# Side-chain recognition between an antibody Fv and a winged helix domain

The target was the ArnR1-like winged helix-turn-helix domain-containing protein from Methanothrix.

Target sequence: MPSRRSKAQIMSDILEICIDGANKTKIVYDANLNFKMLNSYLDTLTKKGLLHVRNDRSNEYVTTEEGLRILETCRCIDLELGQ

Starting Fv, numbered sequentially along each chain: VH: QVQLVQSGAEVKKPGASVKVSCKASGYTFTDYLMHWVRQAPGQGLEWIGEFLPEDNEKNYNEKFKSKATMTVDTSTNTAYMELSSLRSEDTAVYYCASFSVNDDGSRKYYWGQGTLVTVSS VL: DIQMTQSPSSLSASVGDRVTITCSASSSVKYLYWYQQKPGKAPKLLIYDASTLQSGVPSRFSGSGSGTDYTFTISSLQPEDIATYYCQQHSNSRMTFGQGTKVEIK

Here is the predicted structure of the unmutated complex.
């Protein structure tokens, strides 16, 4: 059985998945979420300016510059704690 | 509880079309990806495509883009796949499969019973 | 698309034997699944995320690997394990299956 992740871990996973753009199908698979949970996180991350919706071909979610900054901060914390 | 019930076997002539149905019950239809997979006699599994009903998001295997058309009817919780310009090599069992993830992160796949489509002259 | 190559294509083993099937991807995959399919039946998911057993699947089944190279093992083959086994990946909104491995009893 997979162990539960914190909300912060899930949001970090979504930000990493969306670096080069991802549609909902890709995100749900790669973040191991159901669509109800995913919609809630996407709404939060978009409202916070950490994700942007690109509507050119397939409504992709793309991690913003601020999202990348947050993600790099999380990675630095993980490295300092011996991850 | 979760059931995917597919339409019955079809016999078609080359050049015809067929529409296979997959009725879902026991879960919230719009919350799950629907996949279509085929298996020709004595052959392996071949992915046709996937459909996310909530967003009308479709992803096809390139091999099937001009052959298959996936649609859904959310009022009847039914997925459809139409195959056009049938040829003998389209003879196969066609499966629908539903995908979701439980709250604990475990994966859920439910398969229909399969629909045999036979194309013969 | 990522191509999935299984080896061997078929095998024959005795009851109680350890059976190993490999699956190689043409490029790194994130999620790998193993299915069992008996004649006339839909595929049955045995293992998800390379190594996690689906609920109700006997513990003689196991999986391992990451990146491009994955292994599926039956520790002690039983008569009811006669089937064709498939690996399957899902990446970038694309799903692909290996060609299958037919397992028979000697």
């Amino acid at each position: 059985m997979p162990s539960r992740r914190s909300k912060a871990q899930i949001m970090s996973d979504i930000l990493e998945i969306c670096i080069d753009g991802a549609n909902k199908t890709k995100i749900v698979y790669d973040a191991n979420l159901n669509f109800k949970m995913l919609n809630s996180y996407l709404d939060t991350l978009t409202k916070k300016g950490l994700l942007h919706v690109r509507n050119d071909r397939s409504n992709e979610y793309v991690t913003t510059e601020e999202g990348l900054r947050i993600l790099e901060t999380c990675r630095c914390i993980d490295l300092e704690l011996g991850q | 509880q979760v059931q995917l019930v597919q339409s019955g076997a079809e016999v078609k002539k080359p050049g015809a079309s067929v529409k296979v149905s997959c009725k879902a019950s026991g879960y919230t239809f719009t919350d799950y990806l629907m996949h279509w997979v085929r298996q020709a006699p004595g052959q392996g599994l071949e992915w046709i495509g996937e459909f996310l009903p909530e967003d009308n998001e479709k992803n096809y295997n390139e091999k099937f883009k001009s052959k298959a058309t996936m649609t859904v009817d959310t009022s009847t919780n039914t997925a459809y796949m139409e195959l056009s310009s049938l040829r003998s090599e389209d003879t196969a069992v066609y499966y629908c499969a539903s995908f979701s993830v439980n709250d604990d992160g475990s994966r859920k796949y439910y398969w229909g019973q399969g629909t045999l489509v036979t194309v013969s002259s | 698309d990522i191509q999935m190559t299984q080896s061997p294509s078929s095998l024959s083993a005795s009851v109680g034997d350890r059976v190993t099937i490999t699956c190689s991807a043409s490029s790194s995959v994130k999620y790998l699944y193993w299915y069992q399919q008996k004649p006339g039946k839909a595929p049955k998911l045995l293992i998800y995320d390379a190594s996690t057993l689906q609920s109700g699947v006997p513990s003689r089944f196991s999986g391992s690997g990451s990146g491009t190279d994955y292994t599926f093992t039956i520790s002690s083959l039983q008569p009811e394990d006669i089937a064709t086994y498939y690996c399957q990946q899902h990446s970038n909104s694309r799903m692909t299956f290996g060609q299958g491995t037919k397992v028979e009893i000697k």

All structures and outcomes were predicted by computation, and none was measured experimentally.

## The heavy-chain loops and target Tyr29

The first trial combined heavy-chain Leu52 to Arg, heavy-chain Asp103 to Leu and light-chain Thr52 to Asp. Leu52 had rested against target Lys24 and Phe35, Asp103 had hydrogen-bonded to target Asn34, and Thr52 had no consistent contact. Predicted engagement was reduced relative to the parent sequence, meaning the best design so far. No reliable pose emerged, although arginine beside target Lys24 may have introduced charge repulsion.

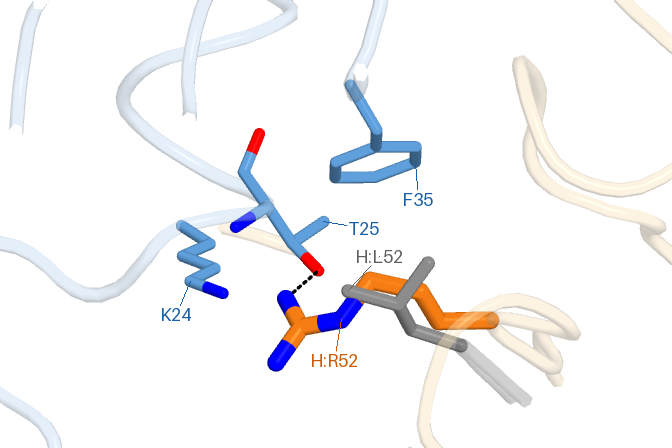
Heavy-chain Leu52 to Arg near target Lys24, Thr25 and Phe35, with the old side chain gray, the new one orange and the target blue. Only one of the repeated predictions is pictured each time, with dashes for its possible hydrogen bonds; the text goes by what most predictions agree on, which may be fewer bonds.

The second trial changed heavy-chain Asp55 to Gly, Phe99 to Tyr and Ser106 to Ile. Asp55 had formed a salt bridge with target Lys24, Phe99 had grazed target Tyr29, and Ser106 had no lasting contact. The variant was the stronger predicted binder and became the parent sequence. Tyr99 lay against target Tyr29, while Gly55 and Ile106 made no steady contact. Heavy-chain Glu57 gained a hydrogen bond to the target Thr25 backbone. Closer aromatic packing may have helped outweigh the lost salt bridge, but no replacement was tested alone.

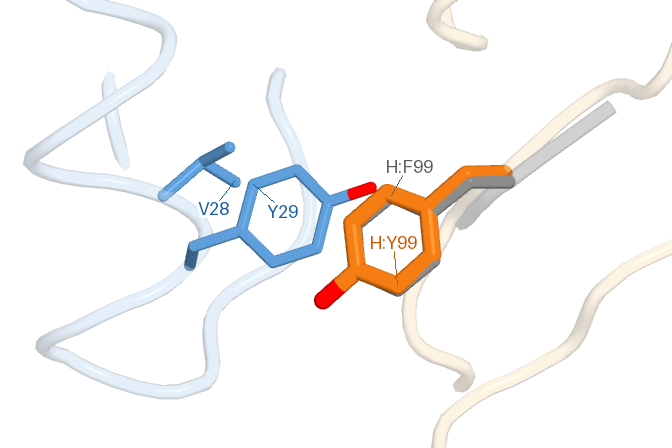
Heavy-chain Phe99 to Tyr beside target Val28 and Tyr29.

The third trial combined heavy-chain Tyr99 to His, heavy-chain Arg107 to His and light-chain Asn92 to Ser. Tyr99 had contacted target Tyr29, Arg107 had hydrogen-bonded to that residue's backbone, and Asn92 to target Lys26. The variant was predicted to bind less tightly than the parent sequence. His99 bonded to target Tyr29 and His107 to target Asn32, but Ser92 made only glancing contacts. Target Tyr29 lost its bonds to heavy-chain positions 35, 107 and 109, a loss the new bonds apparently did not repay.

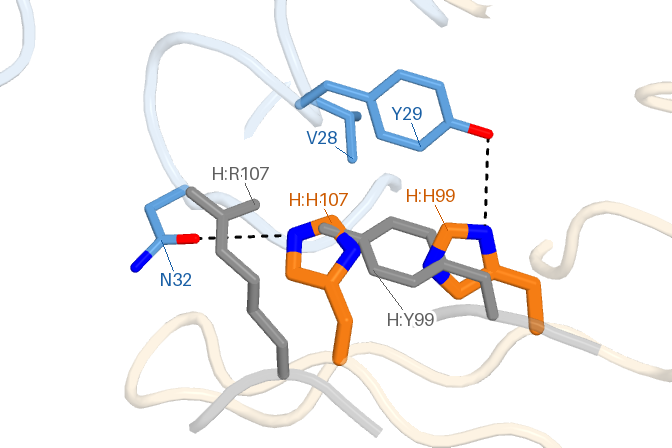
Heavy-chain Arg107 to His and Tyr99 to His around target Val28, Tyr29 and Asn32.

The fourth trial changed heavy-chain Ile106 to Pro, at a CDR-H3 position without steady target contact. Judged against the parent sequence, the replacement greatly diminished predicted binding. No dependable pose was obtained. Proline restricts the backbone and may have displaced the flanking heavy-chain Gly105 and Arg107, both of which had bonded to the target.

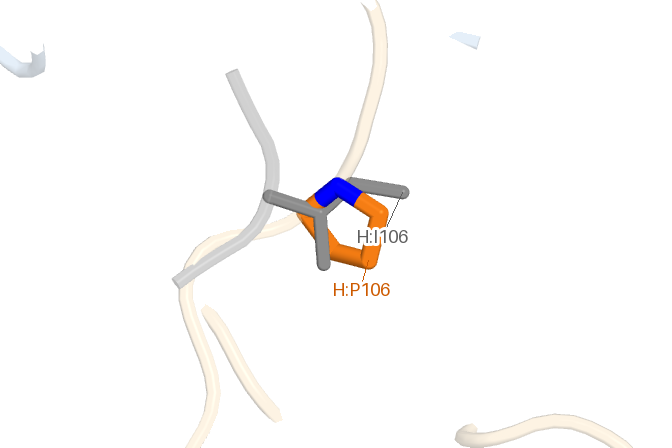
Heavy-chain Ile106 to Pro, with no target residue close enough to be drawn.

## Around target Asn23 and Asn32

The fifth trial changed light-chain Ser93 to Asn in CDR-L3. The serine had hydrogen-bonded to target Asn23 and touched target Thr25. Predicted engagement improved, and the replacement was carried into the parent sequence. Asn93 kept the bond but gave up the Thr25 contact. Its longer amide side chain may have offered better bonding geometry, though the contacts alone did not explain the gain.

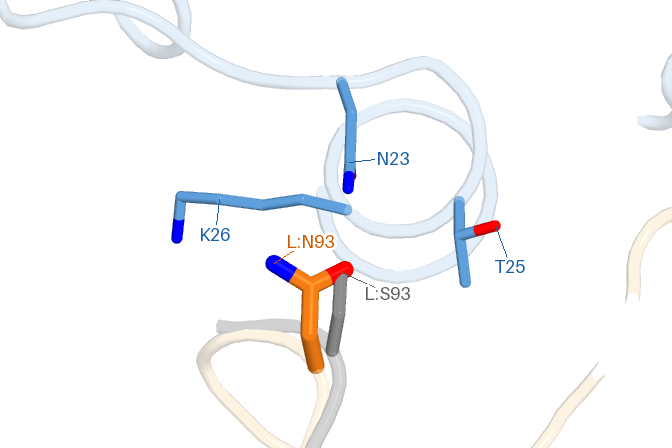
Light-chain Ser93 to Asn beside target Asn23, Thr25 and Lys26.

The sixth trial changed heavy-chain Gly105 to Thr, where the glycine backbone had bonded to target Asn32. Built from the parent sequence, this variant was by far the weaker predicted binder. Thr105 merely brushed target Met1. The Asn32 bond disappeared, as did the backbone bond from heavy-chain Val101 to target Asn34, suggesting that a side chain branching close to the backbone had disturbed the loop.

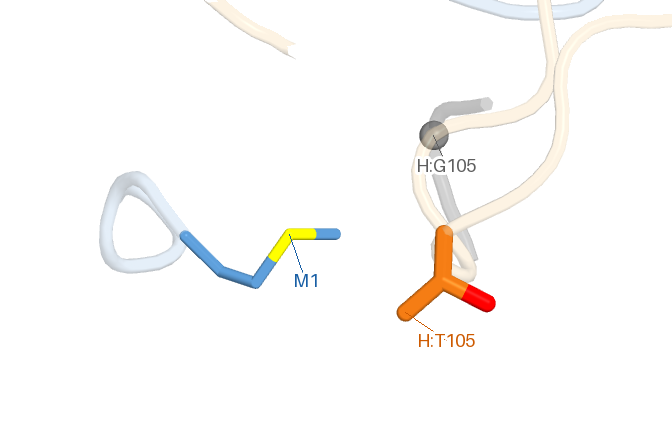
Heavy-chain Gly105 to Thr near target Met1, with the old binder laid onto the new pose.

The seventh trial changed heavy-chain Asn59 to Lys in CDR-H2, where the asparagine had lightly touched target Asn23 and Thr25. The variant was expected to bind much less tightly than the parent sequence. Lys59 found no steady target partner, and the lost hydrogen bonds included that from heavy-chain Glu57 to target Asn23. The added positive charge may have diverted this nearby glutamate.

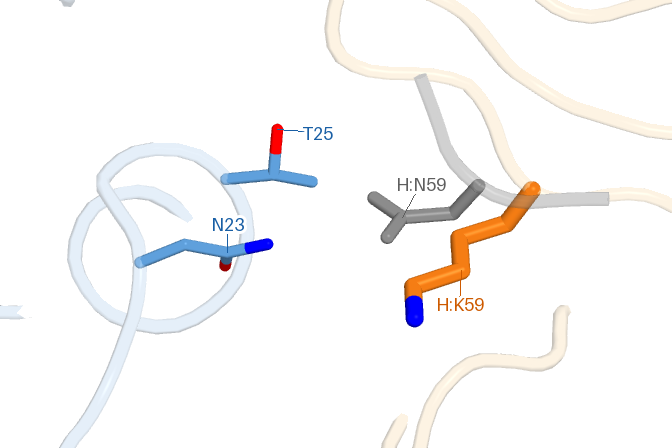
Heavy-chain Asn59 to Lys near target Asn23 and Thr25.

The eighth trial changed heavy-chain Glu50 to Ser. The glutamate had only skimmed target Thr25 and Tyr29. Against the parent sequence, the replacement conferred sharply diminished predicted binding. Ser50 still grazed target Tyr29, but light-chain Lys30 and Asn92 lost their bonds to target Asp30 and Lys26, respectively. These remote losses suggested that Glu50 helped position the target across both chains.

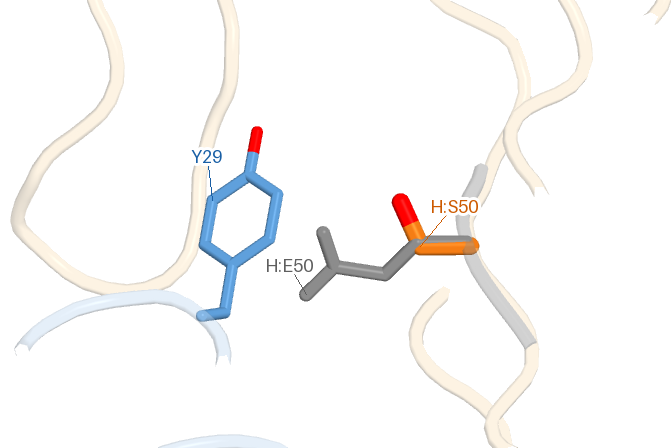
Heavy-chain Glu50 to Ser near target Tyr29, with the old binder laid onto the new pose.

## CDR-H3 along the target loop at Asn32 to Asn34

The ninth trial changed heavy-chain Gly105 to Ile, again at the backbone contact with target Asn32. Modelled engagement fell far below that of the parent sequence. Ile105 made no stable contact, and heavy-chain Val101 lost its hold on target Asn32, Leu33 and Asn34. Isoleucine shares threonine's branched beta carbon but not its polarity, so shape was the likelier problem.

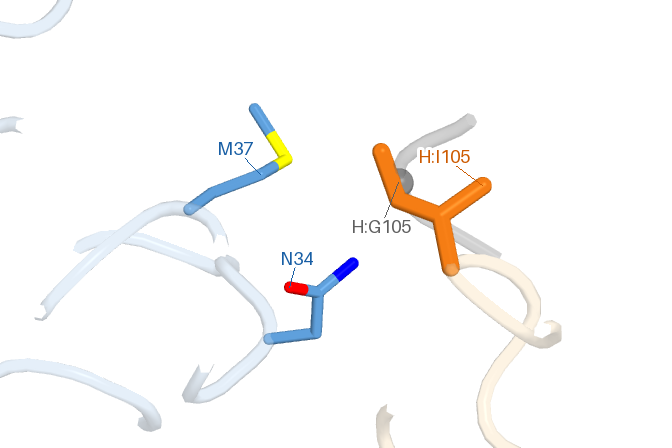
Heavy-chain Gly105 to Ile near target Asn34 and Met37, with the old binder laid onto the new pose.

The tenth trial combined heavy-chain Tyr99 to Phe, heavy-chain Asp103 to Ser and light-chain Asn92 to Gln. The old residues had engaged target Tyr29, Asn34 and Lys26, respectively. The variant was a much weaker predicted binder than the parent sequence. Phe99 stayed against target Tyr29, but neither Ser103 nor Gln92 kept its predecessor's hydrogen bond. Polar groups with a different reach may have missed their partners, though the effects could not be separated.

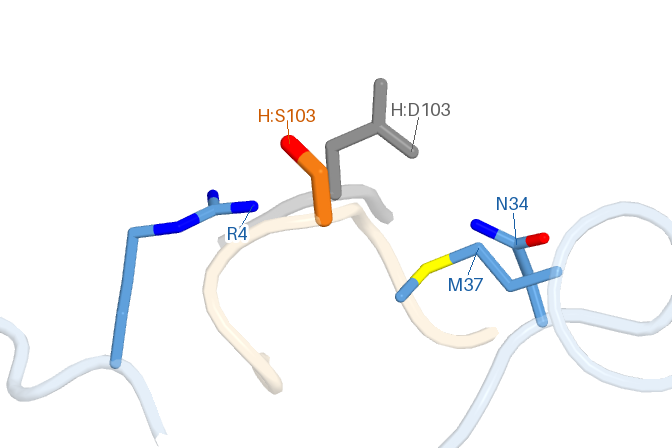
Heavy-chain Asp103 to Ser near target Arg4, Asn34 and Met37.

The eleventh trial changed heavy-chain Ser100 to Val, where the serine had made marginal contact with target Asn34. The variant was computed to bind far less tightly than the parent sequence. Val100 had no persistent contact, and other residues even gained some, so the contacts did not explain the result. The loop's own shape may have depended on a small polar residue here.

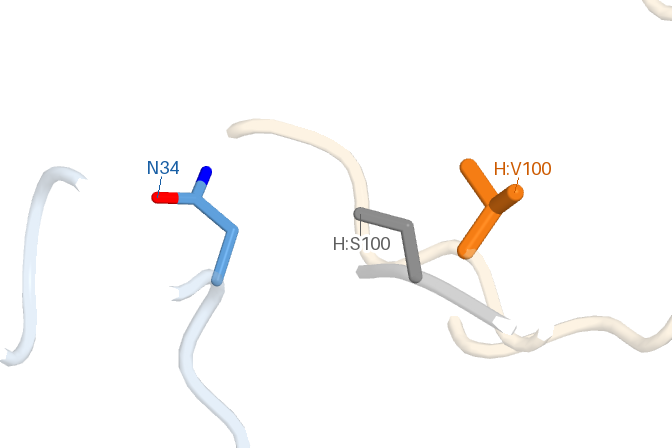
Heavy-chain Ser100 to Val near target Asn34.

## The target helix from Lys24 to Asp30

The twelfth trial changed heavy-chain Arg107 to Leu. The arginine had bonded to the target Tyr29 backbone and leaned against target Asn32. Judged against the parent sequence, the replacement severely diminished predicted binding. Leu107 kept neither contact, and heavy-chain Tyr109 lost its bond to target Tyr29. Leucine's shorter reach and lack of a side-chain hydrogen-bond donor were the probable causes.

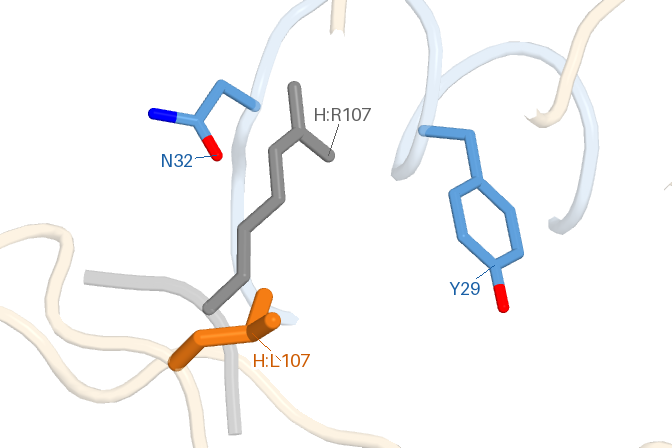
Heavy-chain Arg107 to Leu beside target Tyr29 and Asn32.

The thirteenth trial combined heavy-chain Arg107 to Lys with light-chain Tyr33 to Phe and Asn93 to Trp. Arg107 had bonded to the target Tyr29 backbone, Tyr33 had brushed that residue, and Asn93 had bonded to target Asn23. Predicted engagement was greatly reduced relative to the parent sequence. Lys107 bonded to target Asn32 instead, Phe33 made no steady contact, and Trp93 lay across target Thr25 and Lys26. Conserved charge and added bulk apparently could not substitute for the original hydrogen bonds.

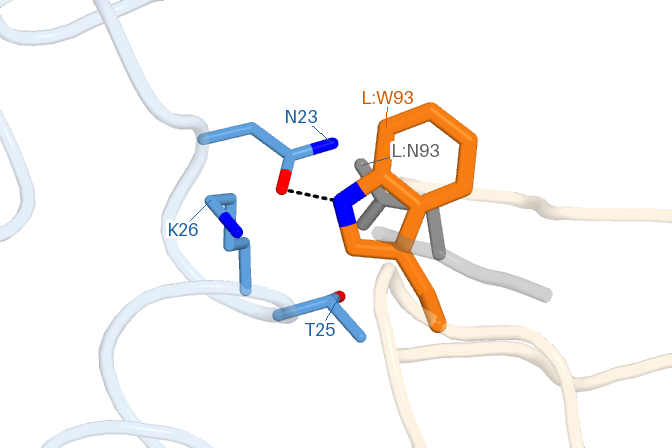
Light-chain Asn93 to Trp beside target Asn23, Thr25 and Lys26.

The fourteenth trial changed heavy-chain Tyr99 to Asp, where the tyrosine had sat against target Tyr29. This variant was a far weaker predicted binder than the parent sequence. Asp99 retained contact and added a hydrogen bond to target Tyr29, but heavy-chain Val101 lost its backbone bond to target Asn34. Shielding a carboxylate from water is costly, and the new bond probably did not offset that penalty and the missing ring.

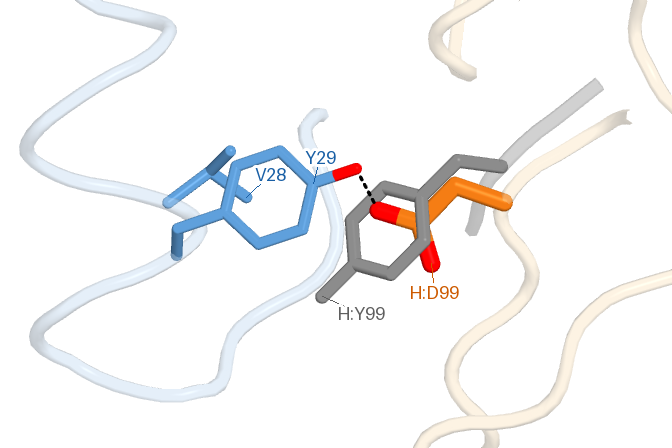
Heavy-chain Tyr99 to Asp beside target Val28 and Tyr29.

The fifteenth trial changed heavy-chain Leu33 to Met in CDR-H1. The leucine had nestled among target Thr25, Tyr29 and Phe35. The variant was expected to bind less tightly than the parent sequence. Met33 reached target Thr25 and Phe35 but no longer Tyr29, suggesting that branched leucine filled this space better than a flexible, unbranched chain.

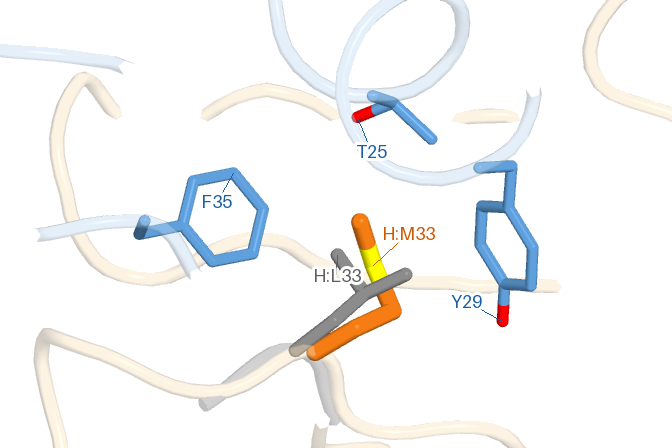
Heavy-chain Leu33 to Met among target Thr25, Tyr29 and Phe35.

The sixteenth trial changed heavy-chain Arg107 to Trp, at the contact with target Asn32 and the target Tyr29 backbone. Against the parent sequence, the replacement conferred much poorer predicted binding. No trustworthy pose was found, so the cause remained uncertain. A rigid indole may have been unable to follow arginine's slender path to the backbone.

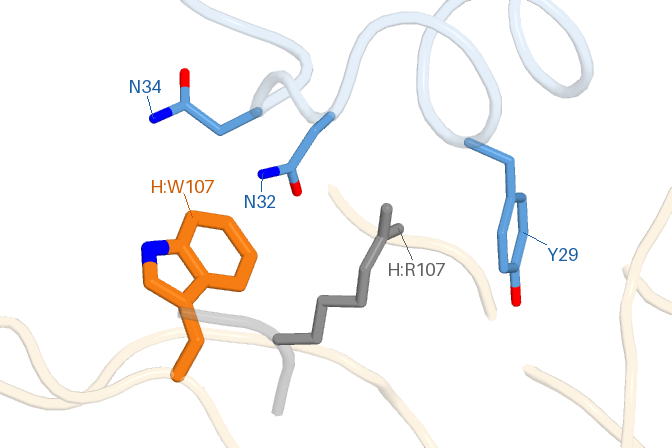
Heavy-chain Arg107 to Trp near target Tyr29, Asn32 and Asn34, with the variant laid onto the earlier design's pose.

## The flanks of the target helix

The seventeenth trial combined heavy-chain Tyr99 to Leu, heavy-chain Gly105 to Phe and light-chain Tyr31 to Asn. The old residues had engaged target Tyr29, Asn32 and Asp30, respectively. Predicted engagement was reduced relative to the parent sequence. Leu99 still met target Tyr29. Phe105 kept the backbone bond to target Asn32 and spread over target Ile10, Leu33 and Met37, consistent with beta branching, rather than size alone, being the difficulty there. However, light-chain positions 30 and 31 lost their bonds to the target Asp30 backbone, a plausible contributor to the decline.

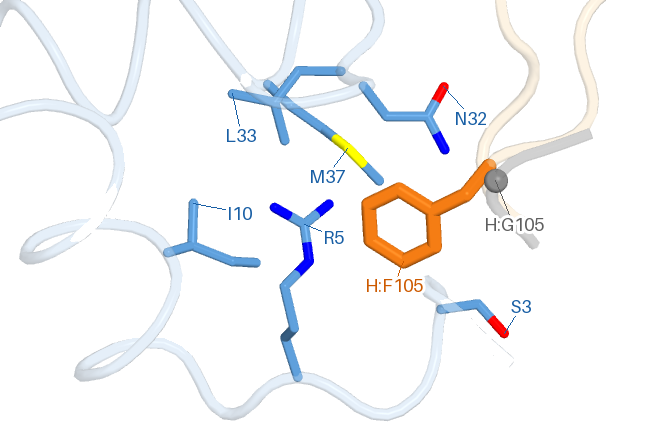
Heavy-chain Gly105 to Phe among target Ile10, Asn32, Leu33 and Met37.

The eighteenth trial combined heavy-chain Leu52 to Phe, heavy-chain Glu57 to Asp and light-chain Asn93 to Ser. Leu52 had touched target Lys24 and Phe35, Glu57 had hydrogen-bonded along target Asn23 to Thr25, and Asn93 had bonded to target Asn23. The variant was a much weaker predicted binder than the parent sequence. Phe52 added contact with target Thr25 and Ser93 bonded to the target Lys26 backbone, but Asp57 only grazed target Lys24. Aspartate was probably too short to sustain the network, although the trial also reversed the favorable replacement at light-chain position 93.

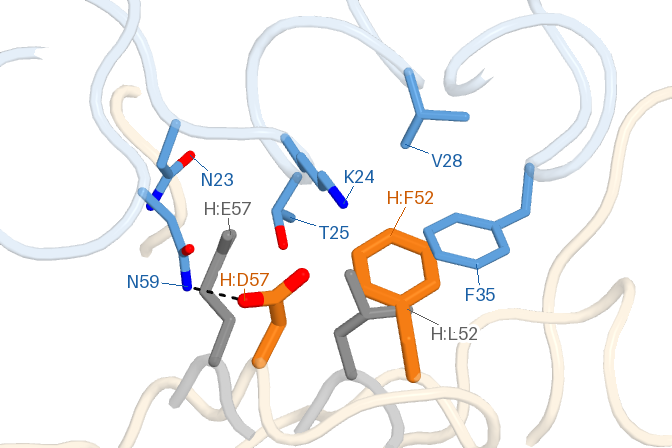
Heavy-chain Leu52 to Phe and Glu57 to Asp near target Asn23, Lys24, Thr25 and Phe35.

## The assembled interface

The best design came from the fifth trial and carried heavy-chain Asp55 to Gly, Phe99 to Tyr and Ser106 to Ile, with light-chain Ser93 to Asn. Its predicted binding was far better than that of the starting Fv, and its interface was modelled with moderate confidence.

Final sequence: VH: QVQLVQSGAEVKKPGASVKVSCKASGYTFTDYLMHWVRQAPGQGLEWIGEFLPEGNEKNYNEKFKSKATMTVDTSTNTAYMELSSLRSEDTAVYYCASYSVNDDGIRKYYWGQGTLVTVSS VL: DIQMTQSPSSLSASVGDRVTITCSASSSVKYLYWYQQKPGKAPKLLIYDASTLQSGVPSRFSGSGSGTDYTFTISSLQPEDIATYYCQQHSNNRMTFGQGTKVEIK

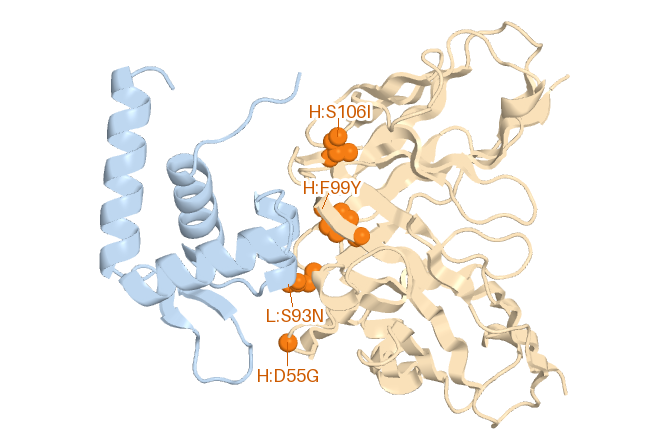
The final complex, with the target pale blue, the binder pale orange and side chains that differ from the start as orange spheres.

The predictions favored a binder that enclosed target Tyr29, using leucine at heavy-chain position 33, tyrosine at heavy-chain position 99 and light-chain His90 for packing, with heavy-chain His35, Arg107 and Tyr109 supplying hydrogen bonds. Around this center they favored polar side chains of suitable reach: heavy-chain Glu57 and light-chain Asn93 at target Asn23 and, on the evidence of combined replacements, heavy-chain Asp103 at target Asn34, light-chain Asn92 at target Lys26 and light-chain Tyr31 at target Asp30.

In the heavy chain, they also favored retaining Gly105, along with Glu50, Asn59 and Ser100 despite their slight direct contact. They disfavored aspartate at position 99, beta-branched residues at 100 and 105, proline at 106 and hydrophobic substitutes for Arg107.